Biochemist: The target is an arylesterase from a bioreactor metagenome, and the binder is a nanobody.

The target sequence is MSDDIRGVVDAMQLKNITLGGHSTGGGIAVRYMARHKEHGVSRLALFAAAAPSLIQRPYFPYGLSKQAVLDIIRGTYEDRPLMLQNFGNMIFHNYVTPGISDWIFTLGLEASSWATAAVANTWLDEEALFGDLETIQVPTLILHGLDDRVCLYPLALAQKKGIKNARLVPFESCGHFLFYDQSERFNKELMQFIEE

The starting nanobody is QVQLVESGGGLVQAGGSLRLSCAASGFTFSRQVMYWYRQAPGKEREWVAAILADGDHAEYADSVKGRFTISRDNAKNTVYLQMNSLKPEDTAVYYCYVQLTEKYWGQGTQVTVSA

The predicted pose of the binder on its target:
């Protein structure tokens, strides 16, 4: 996926961009910065990013259990609606209206089980992101909810430790969808960072 | 059963120092991020500091950065908060916190900073 981003940057002749990534997209953005040597990017913004590892490893005690990810892979084939409902309960910290909840659930149903399993397998297999964080030189903004139940907050601490020129802004009483849980603050922090 | 027990609070004059302790049990302490929060009278609980499991990286709220230091002793399952250059605005109940599957809070320890 990071190589596809390079194709867009080159095709559109983008320069001095702010590259942003949420959740798995944050991990892809980190991979892009390392693999393409920050080509075209002057700022990085990570929102509840799945880096350096979504899962616990012997050398990285943070994140979800490996079994939790395997359960997602099994669930997307066995009973995808139930898997999506359970996952939706993890995403939001604050009350969401039934309309928003149903809308997010419906969007999830439109994705294939095969694609969901493929992404989840990358969470199990990818270890390059640990070294990738240390290669990032551009100013980096890290926005992360303290109550994120998908990309646990210690991942943000690990990102801040690994990226030399990073600023971590914790979002209290905020879950995985920080742009929903605290949209005004999220937008303000991001706009201020872009304009610096 | 998860337990977090804070101690070391008290009354101190502005400019003074206190060291809080939180004894933890019921989980693998050495694999978890530990947090300090505080709640001033009439205010919402706010995050103060966090420290990675091996103690090699810590983050602080802007209001305490440079004055407070979080540390841990994994052999004793204890997290500490060294509070220096205390201000009346630091008056609050201080809570030790960990997030596992669920959120776990200590009972809190009162810190009062007199002018």
């Amino acid at each position: 996926m990071s190589d596809d981003i390079r194709g867009v940057v080159d095709a559109m002749q983008l320069k001095n961009i702010t590259l942003g990534g949420h959740s798995t997209g944050g991990g892809i953005a980190v991979r892009y910065m390392a693999r393409h040597k920050e080509h075209g990017v002057s700022r990085l913004a990570l929102f509840a990013a799945a880096a350096p590892s979504l899962i616990q490893r012997p050398y990285f005690p943070y994140g979800l259990s490996k079994q939790a990810v395997l359960d997602i892979i099994r669930g997307t084939y066995e009973d995808r609606p139930l898997m999506l409902q359970n996952f939706g309960n993890m995403i939001f910290h604050n009350y969401v209206t039934p309309g928003i909840s149903d809308w997010i659930f419906t969007l999830g149903l439109e994705a294939s089980s095969w694609a969901t399993a493929a992404v989840a397998n990358t969470w199990l297999d990818e270890e390059a992101l640990f070294g990738d964080l240390e290669t990032i030189q551009v100013p980096t903004l890290i926005l992360h909810g303290l109550d994120d139940r998908v990309c646990l907050y210690p991942l943000a601490l690990a990102q801040k430790k690994g990226i030399k020129n990073a600023r971590l802004v914790p979002f209290e009483s905020c879950g995985h969808f920080l742009f929903y849980d605290q949209s005004e603050r999220f937008n303000k922090e991001l706009m201020q960072f872009i304009e610096e | 059963q998860v337990q977090l027990v804070e101690s070391g609070g008290g009354l101190v004059q502005a400019g003074g120092s206190l060291r809080l302790s939180c004894a933890a049990s019921g989980f693998t302490f050495s694999r978890q991020v530990m947090y300090w929060y505080r709640q001033a009278p009439g205010k919402e609980r706010e995050w103060v500091a966090a420290i990675l499991a091996d103690g090699d990286h810590a983050e602080y709220a802007d209001s305490v950065k440079g004055r407070f230091t979080i540390s841990r002793d994994n052999a004793k399952n204890t997290v500490y908060l060294q509070m220096n250059s205390l201000k009346p605005e630091d008056t609050a109940v201080y809570y030790c916190y960990v997030q596992l599957t669920e959120k776990y809070w200590g009972q809190g320890t009162q810190v009062t900073v007199s002018a």

How does it sit?

Structural biologist: Every structure and effect here is a computer prediction, with no lab measurement behind it. Numbering is sequential along each chain, not an antibody scheme. The nanobody's V33 and L52 cover target Y62 and L157, while its Y35 meets Y153. In CDR2, D56 and E59 form salt bridges with the target's helical K161 and K160, and H57 rests against both lysines. Framework W47 lies on target L146, P170 and E172, and K103 in CDR3 pairs with target D147.

Biochemist: Round one is D54->Q, in CDR2. What happens?

Structural biologist: Predicted affinity is essentially unchanged. The aspartate only grazes target Y62 and the glutamine finds no lasting partner, so this charge seems to matter little. We keep the starting sequence as the working design.

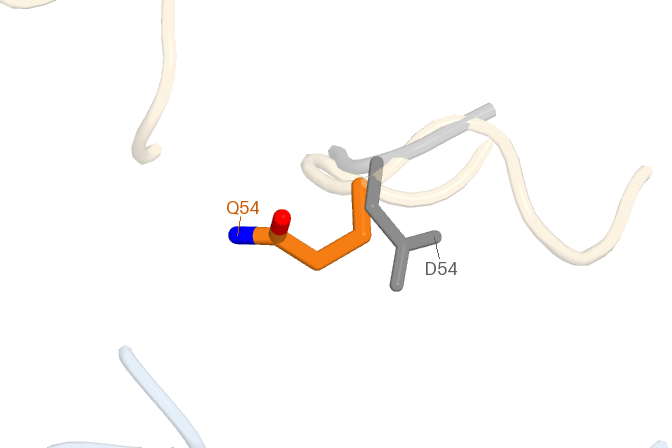
D54->Q is shown with no target residue near enough to draw; in close-ups the old side chain is gray, the new one orange and target residues blue. Dashes in these pictures mark polar contacts in a single prediction; a bond that most other predictions lack is treated as absent in the text.

Biochemist: What about R31->N, A50->F and Y97->R together, one in each CDR?

Structural biologist: Predicted affinity falls sharply, and the nanobody can no longer be placed reliably. R31 lies against target P61, while A50 and Y97 only brush L157 and D147. Phenylalanine might crowd L157, but the swaps can't be judged separately.

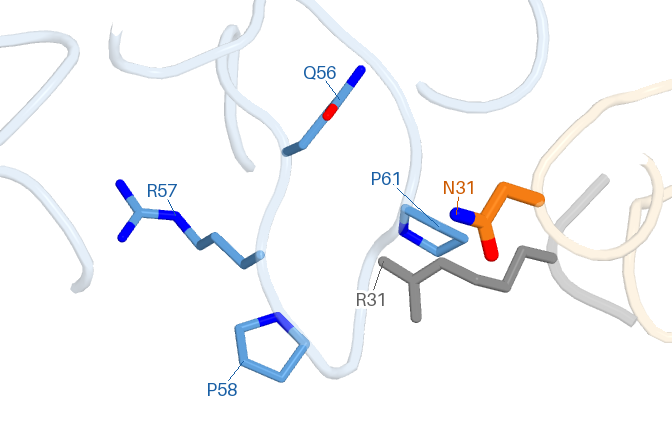
R31->N is shown with target Q56, R57, P58 and P61.

Biochemist: And E59->R, in CDR2?

Structural biologist: That is predicted to diminish binding greatly, leaving no dependable pose. E59 touches target L157 and L168 and bridges to K160. Arginine would replace that attraction with repulsion, a likely cause of the loss.

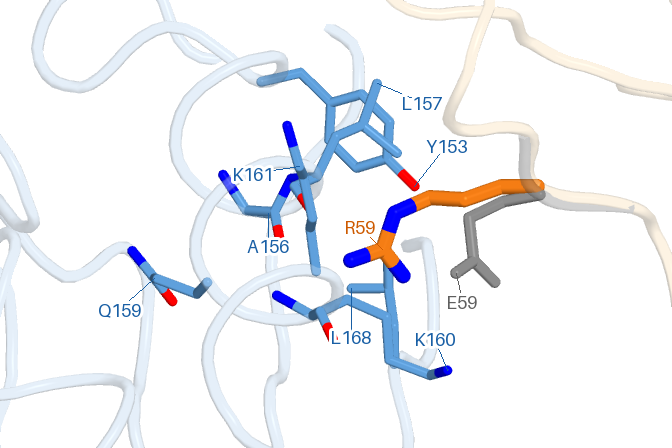
E59->R, laid onto the earlier design's pose, is shown with nearby target residues including L157, K160 and L168.

Biochemist: Round four is K103->H, in CDR3.

Structural biologist: It comes out far behind in the prediction, with the placement uncertain. Lysine forms a salt bridge with D147 in a target loop. Histidine is shorter and mostly neutral, so it probably can't sustain that pairing.

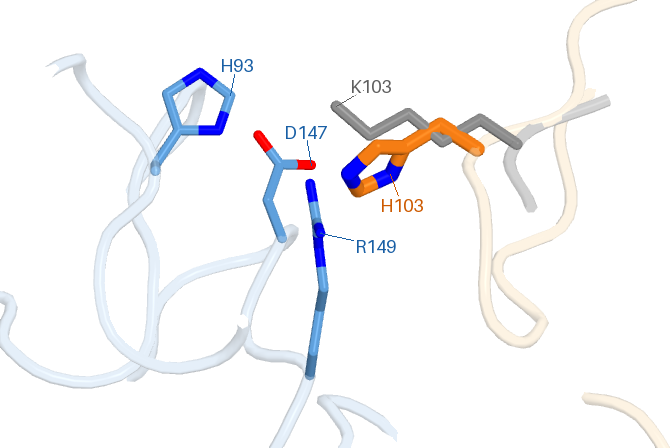
K103->H is shown with target H93, D147 and R149.

Biochemist: How do V33->S, A53->V and E59->K do as a set?

Structural biologist: The modelled interaction gets much weaker, and no convincing arrangement emerges. Serine puts a polar group where V33 meets target Y62, P154 and L157. Valine adds bulk where A53 hugs Y62, and lysine reverses the charge facing K160. Any of these could be responsible.

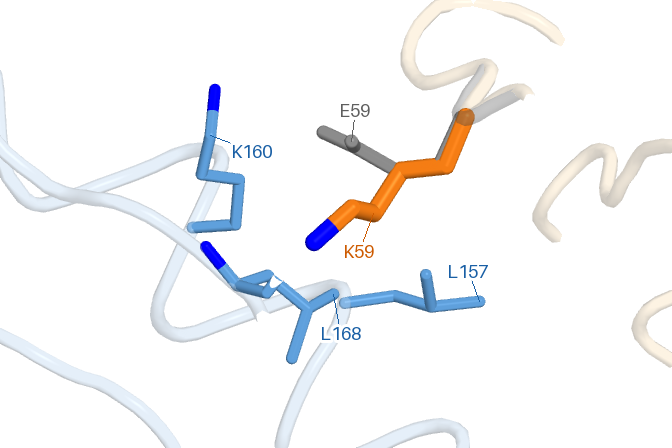
E59->K, laid onto the earlier design's pose, is shown with target L157, K160 and L168.

Biochemist: Round six is T101->Q, in CDR3.

Structural biologist: Predicted affinity rises, and this becomes the working design. Neither side chain holds a steady contact with the target. The nanobody's E46 now sits near target E172, but like charges should repel, so the contacts don't explain the gain.

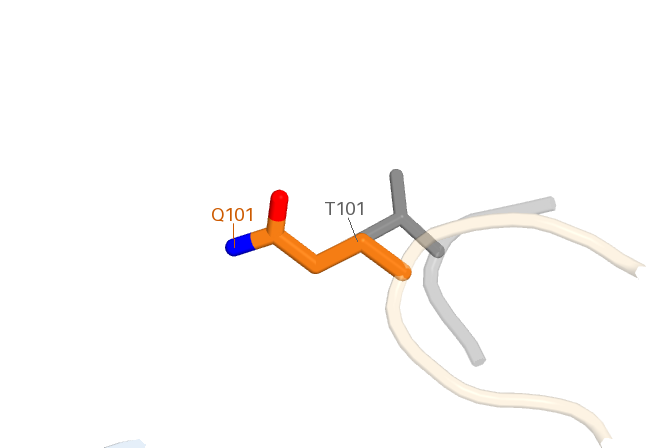
T101->Q is shown with no target residue near enough to draw.

Biochemist: What does H57->Q do in CDR2?

Structural biologist: The modelled interaction gets far weaker, and the docking becomes unreliable. Histidine rests on target K160 and K161. Glutamine is also polar but lacks a ring, which suggests that a flat surface suits the lysines' long carbon chains.

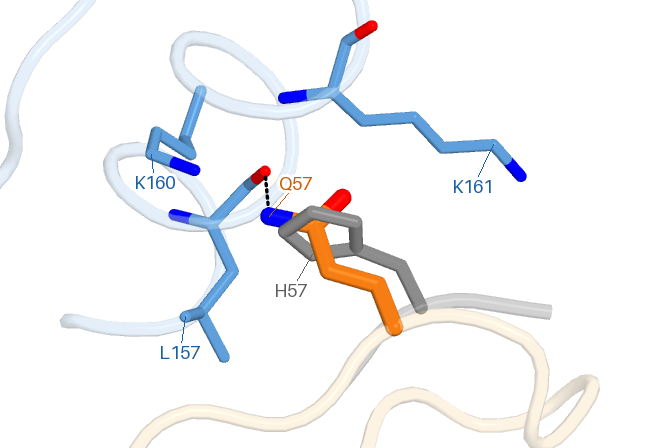
H57->Q is shown with target L157, K160 and K161.

Biochemist: Round eight combines V33->A, A53->W and Q101->S.

Structural biologist: The set comes out well behind in the prediction, without a trustworthy pose. Alanine offers less cover for target Y62, P154 and L157, and tryptophan may disturb the backbone hydrogen bond from A53 to Y62. Q101 has no steady contact to lose, yet it mattered in round six, so no swap is cleared.

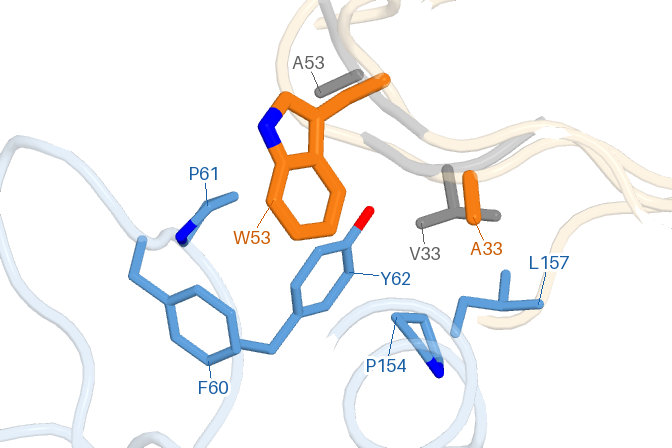
V33->A and A53->W are shown with target F60, P61, Y62, P154 and L157.

Biochemist: And V33->P alone, in CDR1?

Structural biologist: Predicted affinity falls steeply, and the binding position is left unresolved. Proline is nonpolar too, but it constrains the backbone and lacks an amide hydrogen. Valine's fit against target Y62, P154 and L157 probably depends on shape as well as hydrophobicity.

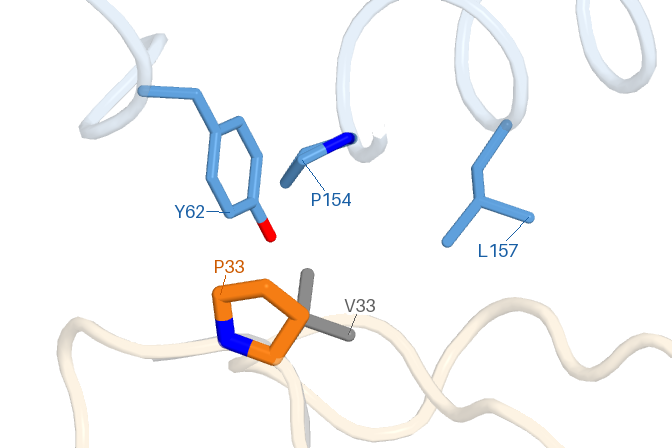
V33->P is shown with target Y62, P154 and L157.

Biochemist: Round ten is L52->F, in CDR2.

Structural biologist: The swap is predicted to diminish binding severely, and no clear pose remains. L52 nestles against target L157. A larger, rigid ring may simply not fit beside that helix.

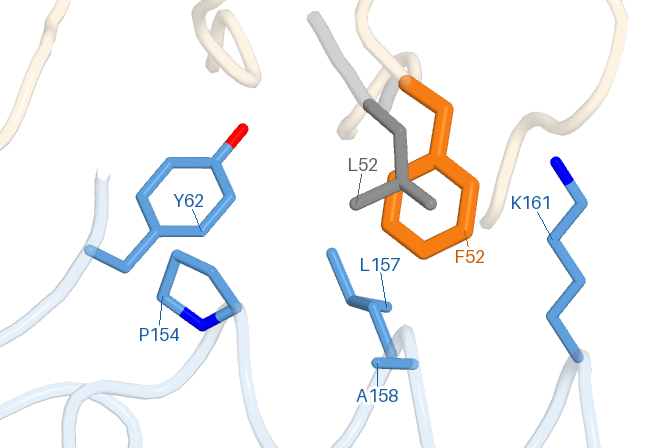
L52->F is shown with target Y62, P154, L157, A158 and K161.

Biochemist: What about Y35->F, L52->I and A53->P?

Structural biologist: Together they fall far behind in the prediction, with no reliable placement. Y35 loses its hydroxyl beside target Y153, isoleucine moves the branch that meets L157, and proline could disrupt the backbone hydrogen bond to Y62. Their separate effects are unknown.

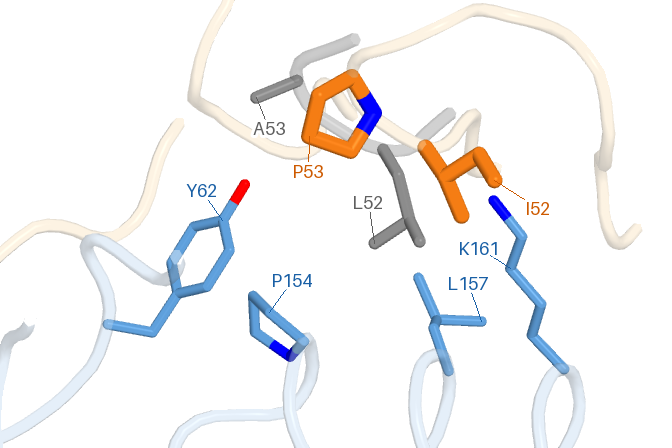
L52->I and A53->P are shown with target Y62, P154, L157 and K161.

Biochemist: Round twelve is Q99->D, in CDR3.

Structural biologist: It is predicted to boost binding, and D99 joins Q101 in the working design. Glutamine only skims target L152, whereas aspartate forms a salt bridge with R149, the likely source of the gain. The nanobody's E46 also no longer sits close to target E172.

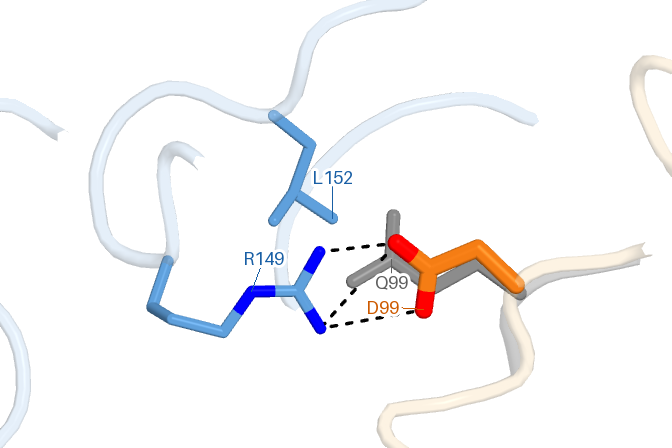
Q99->D is shown with target R149 and L152.

Biochemist: How do H57->F, Y97->N and Q101->L fare?

Structural biologist: They come out ahead in the prediction, and all are carried forward. F57 keeps a ring against target K160 and K161, and position 97 has no steady contact before or after. Q101 by now has a backbone hydrogen bond to target R149, which L101 trades for nonpolar contact with L152. Elsewhere, the nanobody's K103 nears the like-charged R149, while D56 and E59 lose some packing on K161 and L168 respectively. No single swap can take the credit.

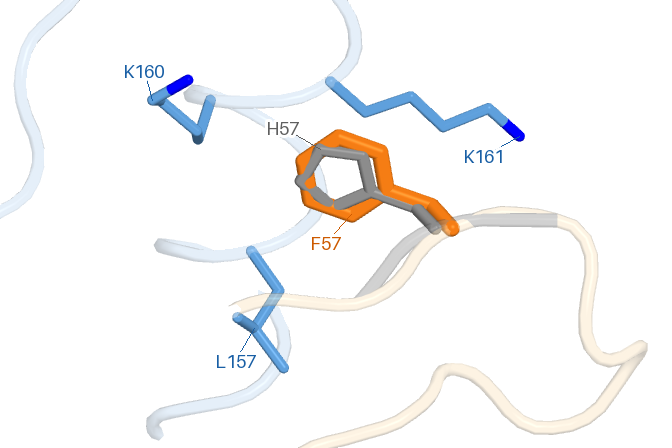
H57->F is shown with target L157, K160 and K161.

Biochemist: Round fourteen is E59->W.

Structural biologist: Predicted affinity falls a long way, and the pose becomes doubtful. Tryptophan has plenty of surface for target L157 but can't form glutamate's salt bridge with K160. As with arginine, the missing acid may be the trouble, though bulk could contribute.

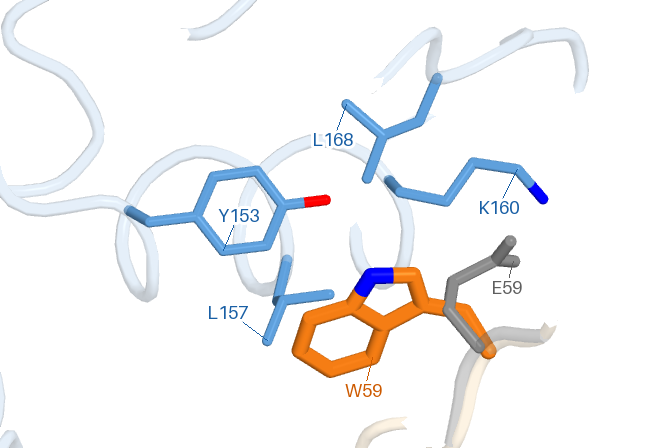
E59->W, laid onto the earlier design's pose, is shown with target Y153, L157, K160 and L168.

Biochemist: And F57->L, E59->D and L101->I together?

Structural biologist: The modelled interaction gets much weaker, although a pose survives. L57 still meets both target lysines and adds L157, and D56 regains its packing on K161. I101 gives up L152 for a backbone hydrogen bond to R149. D59 keeps the charge but loses the salt bridge, only brushing K160 and its neighbours. Aspartate may be too short, though the other swaps could share the blame.

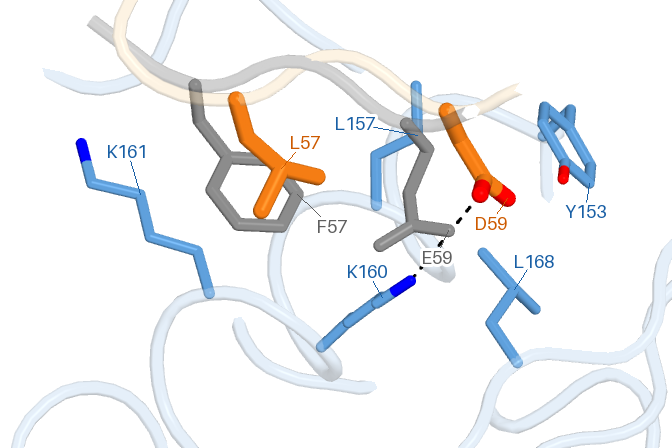
F57->L and E59->D are shown with target Y153, L157, K160, K161 and L168.

Biochemist: Round sixteen is L101->R.

Structural biologist: Predicted affinity holds about level, so the working design keeps leucine. Arginine exchanges the contact with target L152 for a backbone hydrogen bond to R149, which suggests that the L152 contact is replaceable.

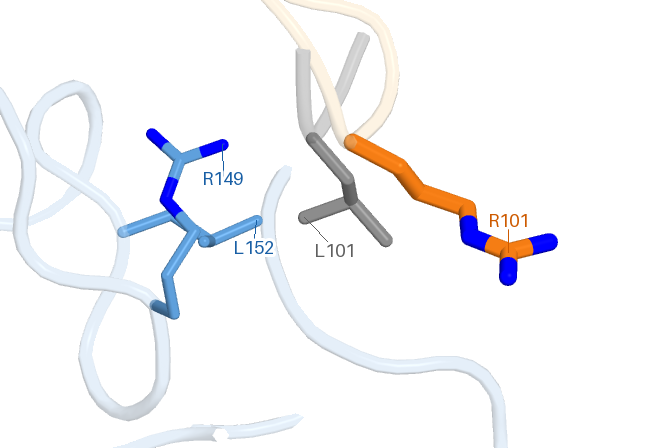
L101->R is shown with target R149 and L152.

Biochemist: Which design is best overall?

Structural biologist: The one from round thirteen, which differs from the start by H57->F, Y97->N, Q99->D and T101->L. It comes out far ahead of the start in the prediction, with a confidently modelled interface.

Its sequence is QVQLVESGGGLVQAGGSLRLSCAASGFTFSRQVMYWYRQAPGKEREWVAAILADGDFAEYADSVKGRFTISRDNAKNTVYLQMNSLKPEDTAVYYCNVDLLEKYWGQGTQVTVSA

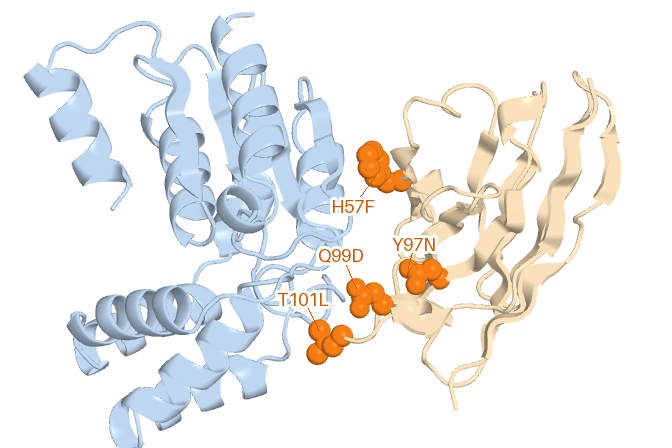
The whole final complex is shown with the target pale blue, the binder pale orange and the side chains that differ from the start as orange spheres.

Biochemist: So what does this target want from a binder?

Structural biologist: The predictions favor a snug nonpolar centre with matched charges around it. On the nanobody, that means V33, L52 and a small A53 against the target patch of Y62, P154 and L157. Y35 covers Y153, and W47, never varied, covers L146, P170 and E172. The target's K160 and K161 suit a ring at binder position 57, flanked by D56 and a full-length glutamate at 59. In CDR3, the predictions favor aspartate at 99 for target R149 and lysine at 103 for D147. Position 101 accepts leucine or arginine, and position 54 tolerates glutamine.

They argue against proline at 33, phenylalanine at 52, glutamine at 57 and histidine at 103. Above all, avoid giving up the glutamate facing K160, since every design without it has much lower predicted affinity.